Mutating a minibinder against a helix-turn-helix type 11 domain-containing protein

The binder covers a largely hydrophobic helix face, the edge of a neighbouring strand and a small patch around a tryptophan on its target, a helix-turn-helix type 11 domain-containing protein from Pseudomonadota. None of these binders has been made or assayed; structures and binding effects alike are computed.

Target sequence: MSKNILHIEIQPVRAALDRFGHALQNLEEGKTIEPYYGIGFETPPQFARVFTEKRWELIAALKDAGPLTIYALAKQLHRHYRNVYKDIQALMEWSVVEKDGDGHVSIPWDAIDVRLPLKRALPGMVHPPSGEGTAAYGGMAE

Starting binder, 68 residues: YLLIPEMSGKDGGFKLISVPEEEIDKKLEEMVESFKKYGSKEDLEALIEFSKENENRKYIKKILKLLN

Predicted starting complex, target first:
């Protein structure tokens, strides 16, 4: 069966540029590559502002019961329509949720893969840091 | 297909989307504009450094011109 996976990567933009560079090499070499669809955030707090506890609950409910109108989803969740609408709009902007031609929303993904590398270069160091002192200082700087 | 990053205007996010070959030139213009509009100084510096490291490639020469 084909798998539709949304990839979420929590990593510096430079890592995304390196992936772009590898993709260029593959294209120039004539390699067949499968399409990739992902979103990313540079820090865990940025990710958490988008993927809140209530939004994860919404995603699970919508995948199980959808497609639904936003009104029907709000009733199922026992939440106020306005709040569910805001969550749906945010999740649509990040491609987590789709809306069809009849105005029903659904989750097109079979899985959401979230990757947060823990032993990479420190964001708080100058580009490209040597990694000195990472474990000692607990690390994820601004 | 070519995987192209694009800065988002929200929450420090970006997209990583494979784009068919016929759309690559337009999407690279959009990528550079997204870094200028939404990227931090560090993000834009990363794009510049990446582009200089890869300056010998056709698509990268276009990126360098757009950054100027």
């Amino acid at each position: 069966m084909s798998k539709n996976i949304l990839h979420i990567e929590i990593q510096p933009v430079r890592a995304a540029l390196d992936r772009f560079g590898h993709a260029l090499q593959n294209l120039e070499e004539g390699k067949t590559i499968e399409p990739y669809y992902g979103i990313g955030f540079e820090t865990p707090p940025q990710f958490a502002r988008v993927f809140t506890e209530k939004r994860w609950e919404l995603i699970a409910a919508l995948k199980d019961a959808g497609p639904l109108t936003i009104y029907a989803l709000a009733k199922q969740l026992h939440r106020h329509y306005r709040n569910v609408y805001k969550d749906i709009q945010a999740l649509m902007e990040w491609s987590v949720v789709e809306k069809d031609g009849d105005g029903h929303v659904s989750i097109p993904w079979d899985a959401i893969d979230v990757r947060l590398p823990l032993k990479r270069a420190l964001p708080g160091m100058v580009h490209p840091p040597s990694g000195e002192g990472t474990a000692a200082y607990g690390g994820m700087a601004e | 297909y070519l995987l192209i990053p694009e800065m988002s205007g929200k929450d420090g996010g970006f997209k990583l989307i494979s784009v068919p070959e016929e759309e690559i030139d337009k999407k690279l213009e959009e990528m550079v504009e997204s870094f200028k509009k939404y990227g931090s100084k560090e993000d834009l510096e990363a794009l510049i450094e990446f582009s200089k490291e890869n300056e010998n490639r056709k698509y990268i020469k276009k990126i360098l011109k757009l950054l100027n």

The target helix presents Val13, Leu17, Phe20, Leu24 and Leu27, flanked by the charged Arg14 and Glu28. The binder's first strand and three helices gather around it, while its second strand makes backbone hydrogen bonds to target Tyr36, Gly38 and Gly40. Below, target residues are labelled as such, and all others belong to the binder.

1. Phe14Lys/Ser18Asp lowers predicted affinity relative to the starting design. Both positions lie on the second strand. Lys14 keeps the backbone bond to target Gly40 and forms a salt bridge with target Glu42, but gives up the ring's packing against target Ala16 and Phe41. Asp18 loses serine's hydrogen bonds to target Tyr36. The new charge pair probably cannot make up for a loosened strand.

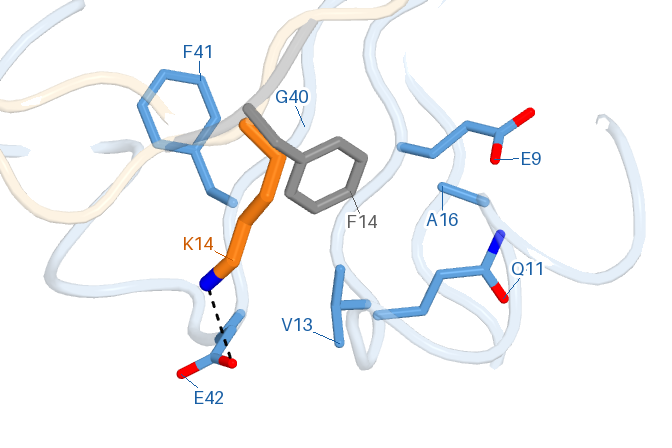
Phe14Lys, with the old side chain in gray, the new one in orange and target residues, including Val13, Ala16, Phe41 and Glu42, in blue. Here and below, any dashes link polar atoms that lie close in one sampled model; the discussion ignores those that don't recur across predictions.

2. With Leu16Arg/Leu28Lys, predicted affinity falls. On the second strand, Arg16 still touches target Tyr36, but sits near the like charge of target Arg19 and loses the backbone bond to target Gly38. In the first helix, Lys28 lets go of target Phe20. Charged side chains appear ill suited to these packing positions.

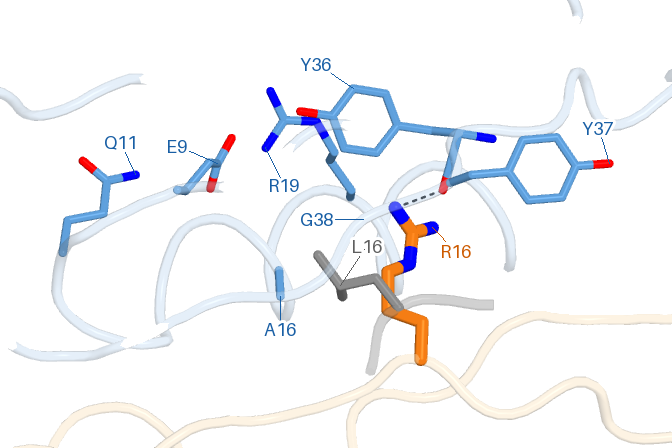
Leu16Arg beside target Arg19, Tyr36 and Gly38.

3. The candidate Leu2Tyr/Asp11Gly brings a fall in predicted affinity. Leu2, on the first strand, nestles among target Phe20, Ala23, Leu24 and Leu27, whereas tyrosine reaches only the last of these, perhaps because its flat ring fits poorly. In the loop between the strands, Gly11 loses aspartate's contact with target Val50.

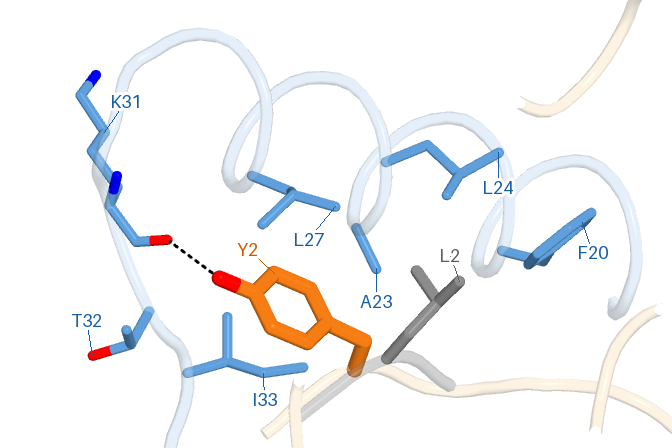
Leu2Tyr with target Phe20, Ala23, Leu24 and Leu27.

4. For Phe14Pro/Leu28Ser, predicted affinity drops. Proline retains target Val13 and Ala16 and the backbone bond to target Gly40, but no longer covers target Phe41 or Glu42. Ser28 only grazes target Phe20, and the salt bridge from Lys10 to target Glu93 disappears. Less buried hydrophobic surface is a plausible cause.

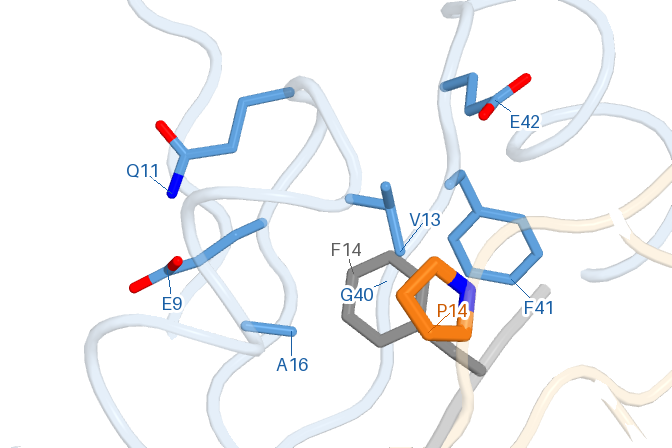
Phe14Pro with target Val13, Ala16, Gly40 and Phe41.

5. Leu2Met/Met7Leu/Phe50Tyr sends predicted affinity down. Met2 keeps most of leucine's contacts but misses target Ala23, and Leu7 meets target Val13 as methionine does. In the second helix, Tyr50 loses target Arg14 and Leu17, while nearby Glu53 loses its salt bridge to that arginine. The added hydroxyl may shift the ring, though its effect is not isolated.

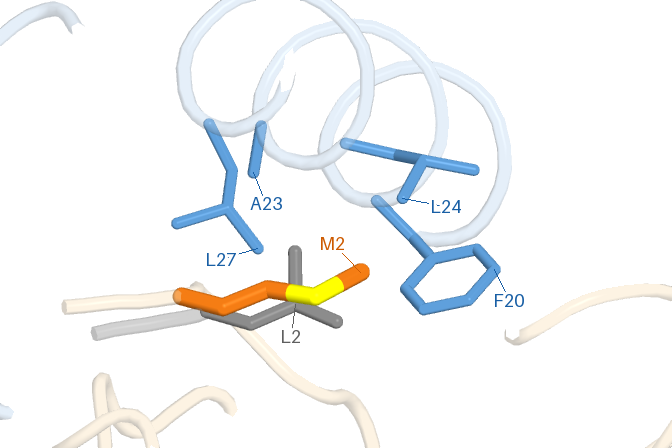
Leu2Met beside target Phe20, Ala23, Leu24 and Leu27.

6. Under Leu2Val/Ile24Ser, predicted affinity falls. The shorter Val2 holds only target Phe20, leaving target Ala23, Leu24 and Leu27. Ile24, in the first helix, hardly meets the target to begin with, so any cost of serine there may arise within the binder's own fold.

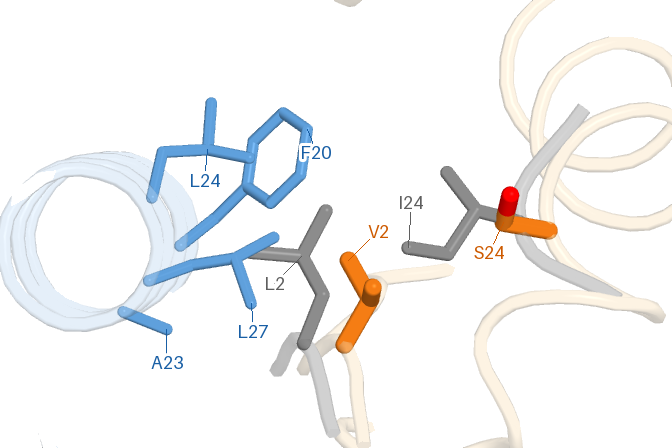
Leu2Val/Ile24Ser with target Phe20, Ala23, Leu24 and Leu27.

7. Gly13Thr/Phe14Gln/Arg57Tyr leaves predicted affinity about level. Thr13 gives the loop new packing against target Phe41, Gln46 and Trp94, while Gln14 keeps the backbone bond but loses target Phe41 and Glu42. In the loop before the third helix, Tyr57 trades a salt bridge with target Glu28 for packing against target Leu24, Gln25 and Glu28. Gains and losses may cancel, and the starting sequence remains the best design so far.

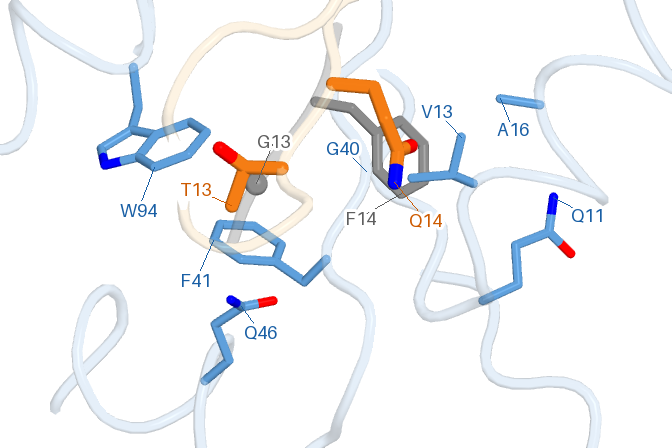
Gly13Thr/Phe14Gln with target Val13, Gly40, Phe41, Gln46 and Trp94.

8. With Ser8Asn/Leu16Met, predicted affinity rises. Met16 preserves the contact with target Tyr36 and the backbone bond to target Gly38, and also reaches target Ala16. A flexible, uncharged chain seems to suit this space between the target's helix and strand. In the loop, Asn8 rests against target Trp94 as serine does, while Lys10 loses its salt bridge to target Glu93. Neither mutation can be credited alone, and both carry forward in the best design so far.

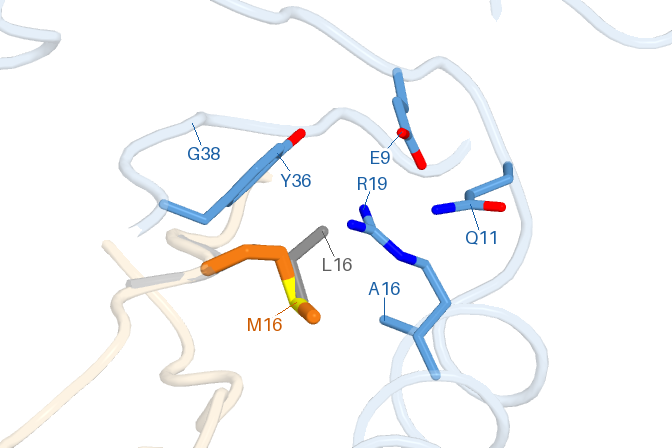
Leu16Met beside target Ala16, Arg19, Tyr36 and Gly38.

9. Adding Leu2Ala/Ile4Leu/Arg57Val to that design lowers predicted affinity. Ala2 is too short to do more than brush the target helix, and Val57 loses both the packing against target Leu24 and the salt bridge to target Glu28. Leu4, on the first strand, simply takes over isoleucine's contact with target Phe20, so the shortened side chains are the likelier cause.

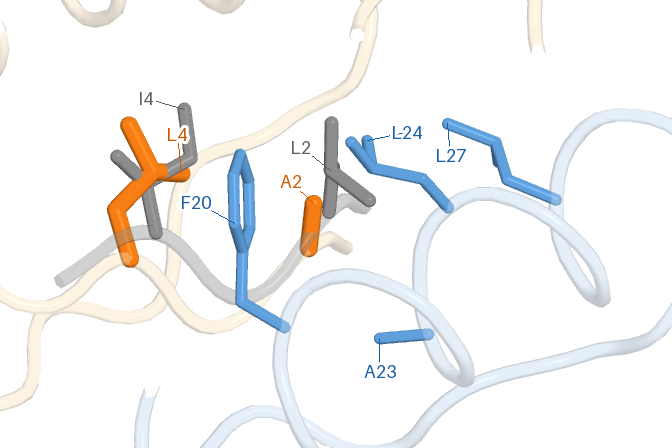
Leu2Ala/Ile4Leu with target Phe20, Ala23, Leu24 and Leu27.

10. Gly39Ala/Asp43Asn raises predicted affinity. Asp43, in the second helix, lies against target Val13 with its negative charge close to target Glu42. Asparagine keeps the packing and turns that likely repulsion into a hydrogen bond. Ala39 has no lasting contact with the target but could contribute by stiffening its loop. Both mutations join the best design so far.

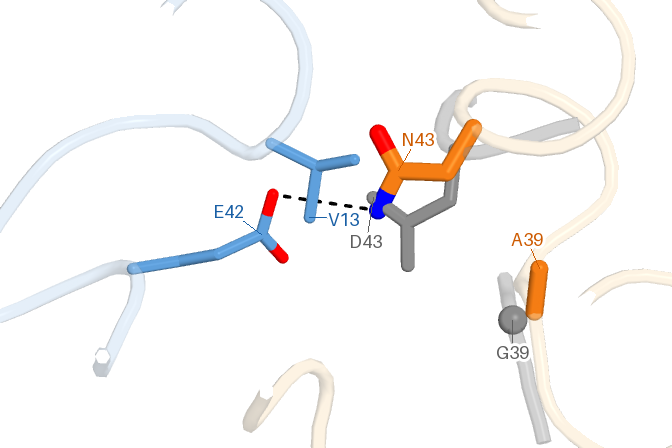
Gly39Ala/Asp43Asn with target Val13 and Glu42.

11. For Met31Leu/Leu47Val, predicted affinity falls steeply. Met31 extends from the first helix to target Phe20; the branched leucine does not, and Leu28 loses the same ring. Val47, in the second helix, still meets target Leu17. Uncovering target Phe20 may explain the fall, although these conservative swaps could also disturb the binder's core.

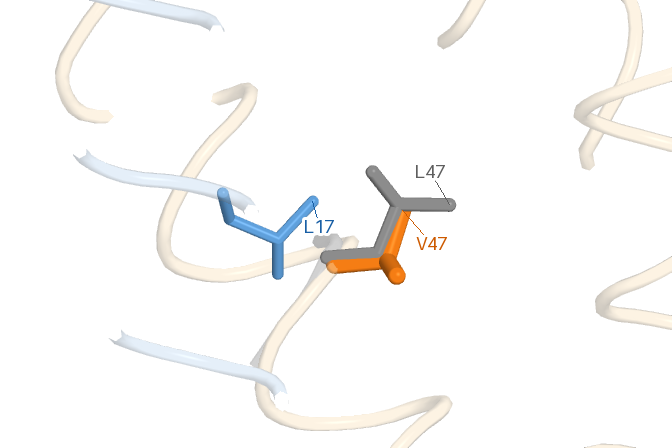
Leu47Val beside target Leu17.

12. The candidate Leu2Ile/Tyr59Val shows a large fall in predicted affinity. Ile2 keeps target Phe20, Ala23 and Leu24 but misses target Leu27. In the third helix, Val59 settles against target Leu24, where tyrosine only skims target Leu24 and Leu27. These modest contact changes do not explain the size of the loss.

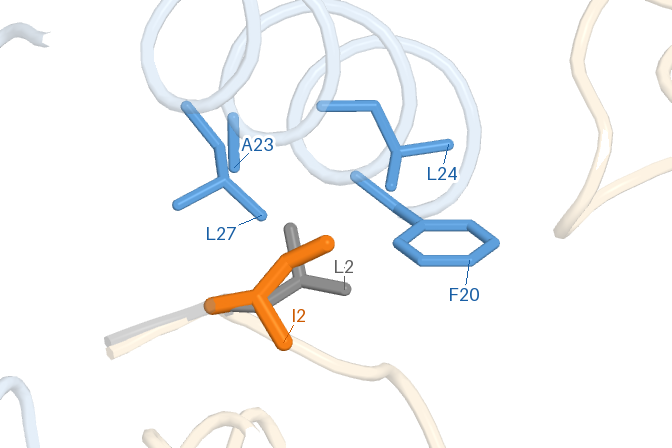
Leu2Ile with target Phe20, Ala23, Leu24 and Leu27.

13. Under Tyr1Gln/Phe14Tyr/Phe50Val, predicted affinity rises. Tyr14 keeps a ring against target Val13, Ala16 and Gly40 and, though it loses target Phe41, adds a hydrogen bond to the backbone of target Gln11, presumably through its hydroxyl. Val50 stays on target Leu17 and exchanges target Phe20 and Gly21 for target Arg14. At the chain's start, Gln1 touches target Ile33 as well as Pro35. Leu2 slips off target Phe20, yet the combination becomes the best design so far, with each mutation's share unresolved.

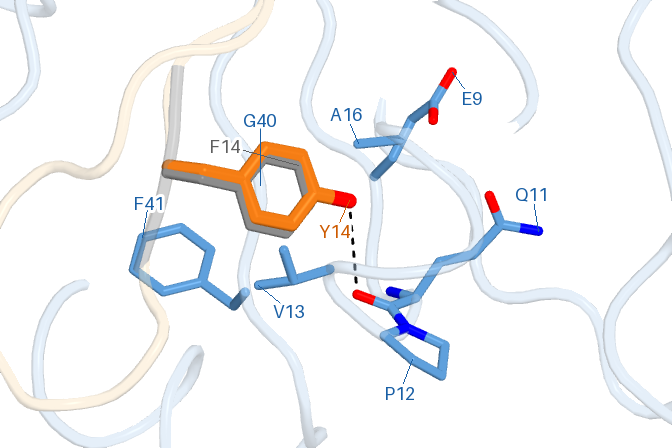
Phe14Tyr with target Gln11, Val13, Ala16 and Gly40.

14. Asp11Leu/Phe35Val/Arg57Ser takes predicted affinity down. Leu11 gains target Trp94 but cannot make aspartate's side-chain hydrogen bond to target Gln46. In the first helix, Val35 falls short of target Val13 and Leu17, which phenylalanine covers. Ser57 gives up the salt bridge to target Glu28, and Glu53 loses its own to target Arg14. Any of these losses could contribute.

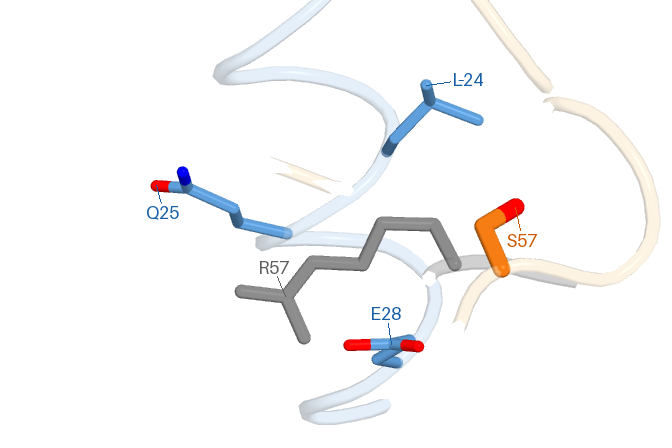
Arg57Ser beside target Leu24, Gln25 and Glu28.

15. With Phe35Leu/Arg57Asp, predicted affinity drops sharply. Leu35 leaves target Val13 and makes only glancing contact with target Leu17. Asp57 puts a negative charge beside target Glu28, in place of arginine's salt bridge. Turning attraction into repulsion may be why this fall exceeds that of the candidate with serine here, though the accompanying mutations differ.

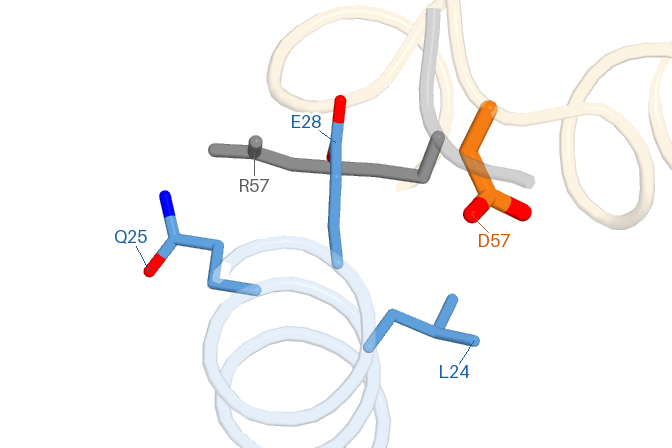
Arg57Asp beside target Leu24, Gln25 and Glu28.

16. Ile4Leu/Gly13Pro lowers predicted affinity. Leu4 sits more fully against target Phe20, and Pro13 against target Trp94. However, hydrogen bonds vanish from Asn8 to target Glu93, from Asp11 to target Gln46 and from Tyr14 to target Gln11. Proline's restricted backbone probably reshapes the loop that positions these groups.

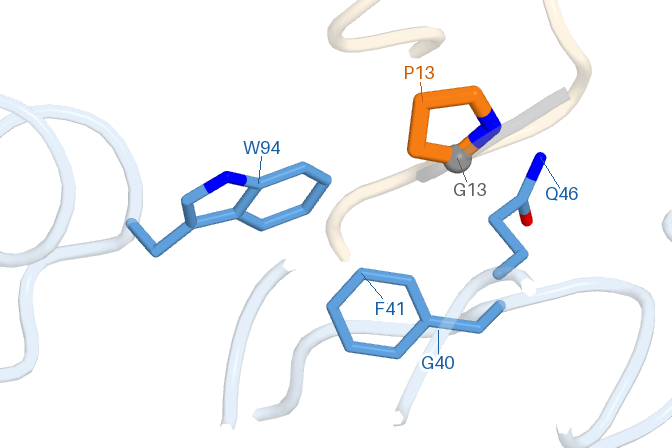
Gly13Pro with target Gly40, Phe41, Gln46 and Trp94.

The best design overall is candidate 13, which carries Tyr1Gln/Ser8Asn/Phe14Tyr/Leu16Met/Gly39Ala/Asp43Asn/Phe50Val. Its predicted affinity is far above that of the start, and its interface is modelled with confidence.

Final sequence: QLLIPEMNGKDGGYKMISVPEEEIDKKLEEMVESFKKYASKENLEALIEVSKENENRKYIKKILKLLN

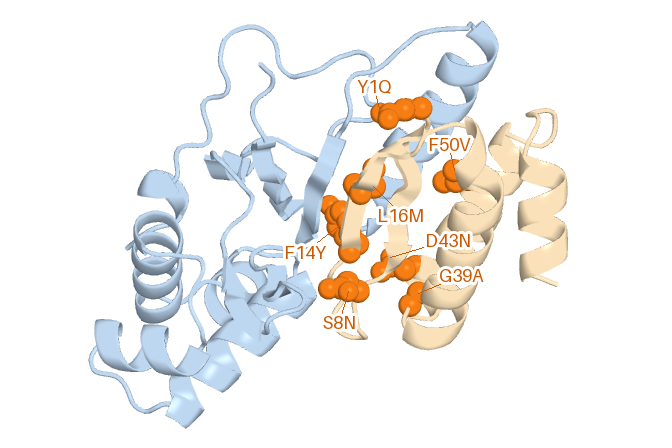
The whole final complex, with the target in pale blue, the binder in pale orange and side chains that differ from the start as orange spheres.

Because the mutations come in groups, preferences at single positions are inferences. Along the target's strand, the predictions favor unbroken backbone pairing from binder positions 14, 16 and 18 to target Gly40, Gly38 and Tyr36. Tyrosine at 14 offers both packing and a hydrogen bond, methionine at 16 gives flexible hydrophobic reach, and serine at 18 bonds to the target backbone. The adjoining loop does best with polar Asn8 and Asp11 facing target Glu93 and Gln46, and without proline at 13.

Over the target helix, the predictions favor well-fitted hydrophobic cover: Leu2 against target Ala23, Leu24 and Leu27, Leu28 and Met31 against target Phe20, and Phe35 against target Val13 and Leu17. Every candidate that replaces one of these binder residues loses predicted affinity, even with a similar side chain, whereas position 50 accepts the smaller valine. At the rim, they favor a neutral amide at 43 near target Glu42, glutamate at 53 facing target Arg14, and a long side chain at 57, with arginine pairing with target Glu28. They disfavor short side chains at 57 and like charges at close range, such as arginine beside target Arg19 or aspartate beside target Glu28 or Glu42.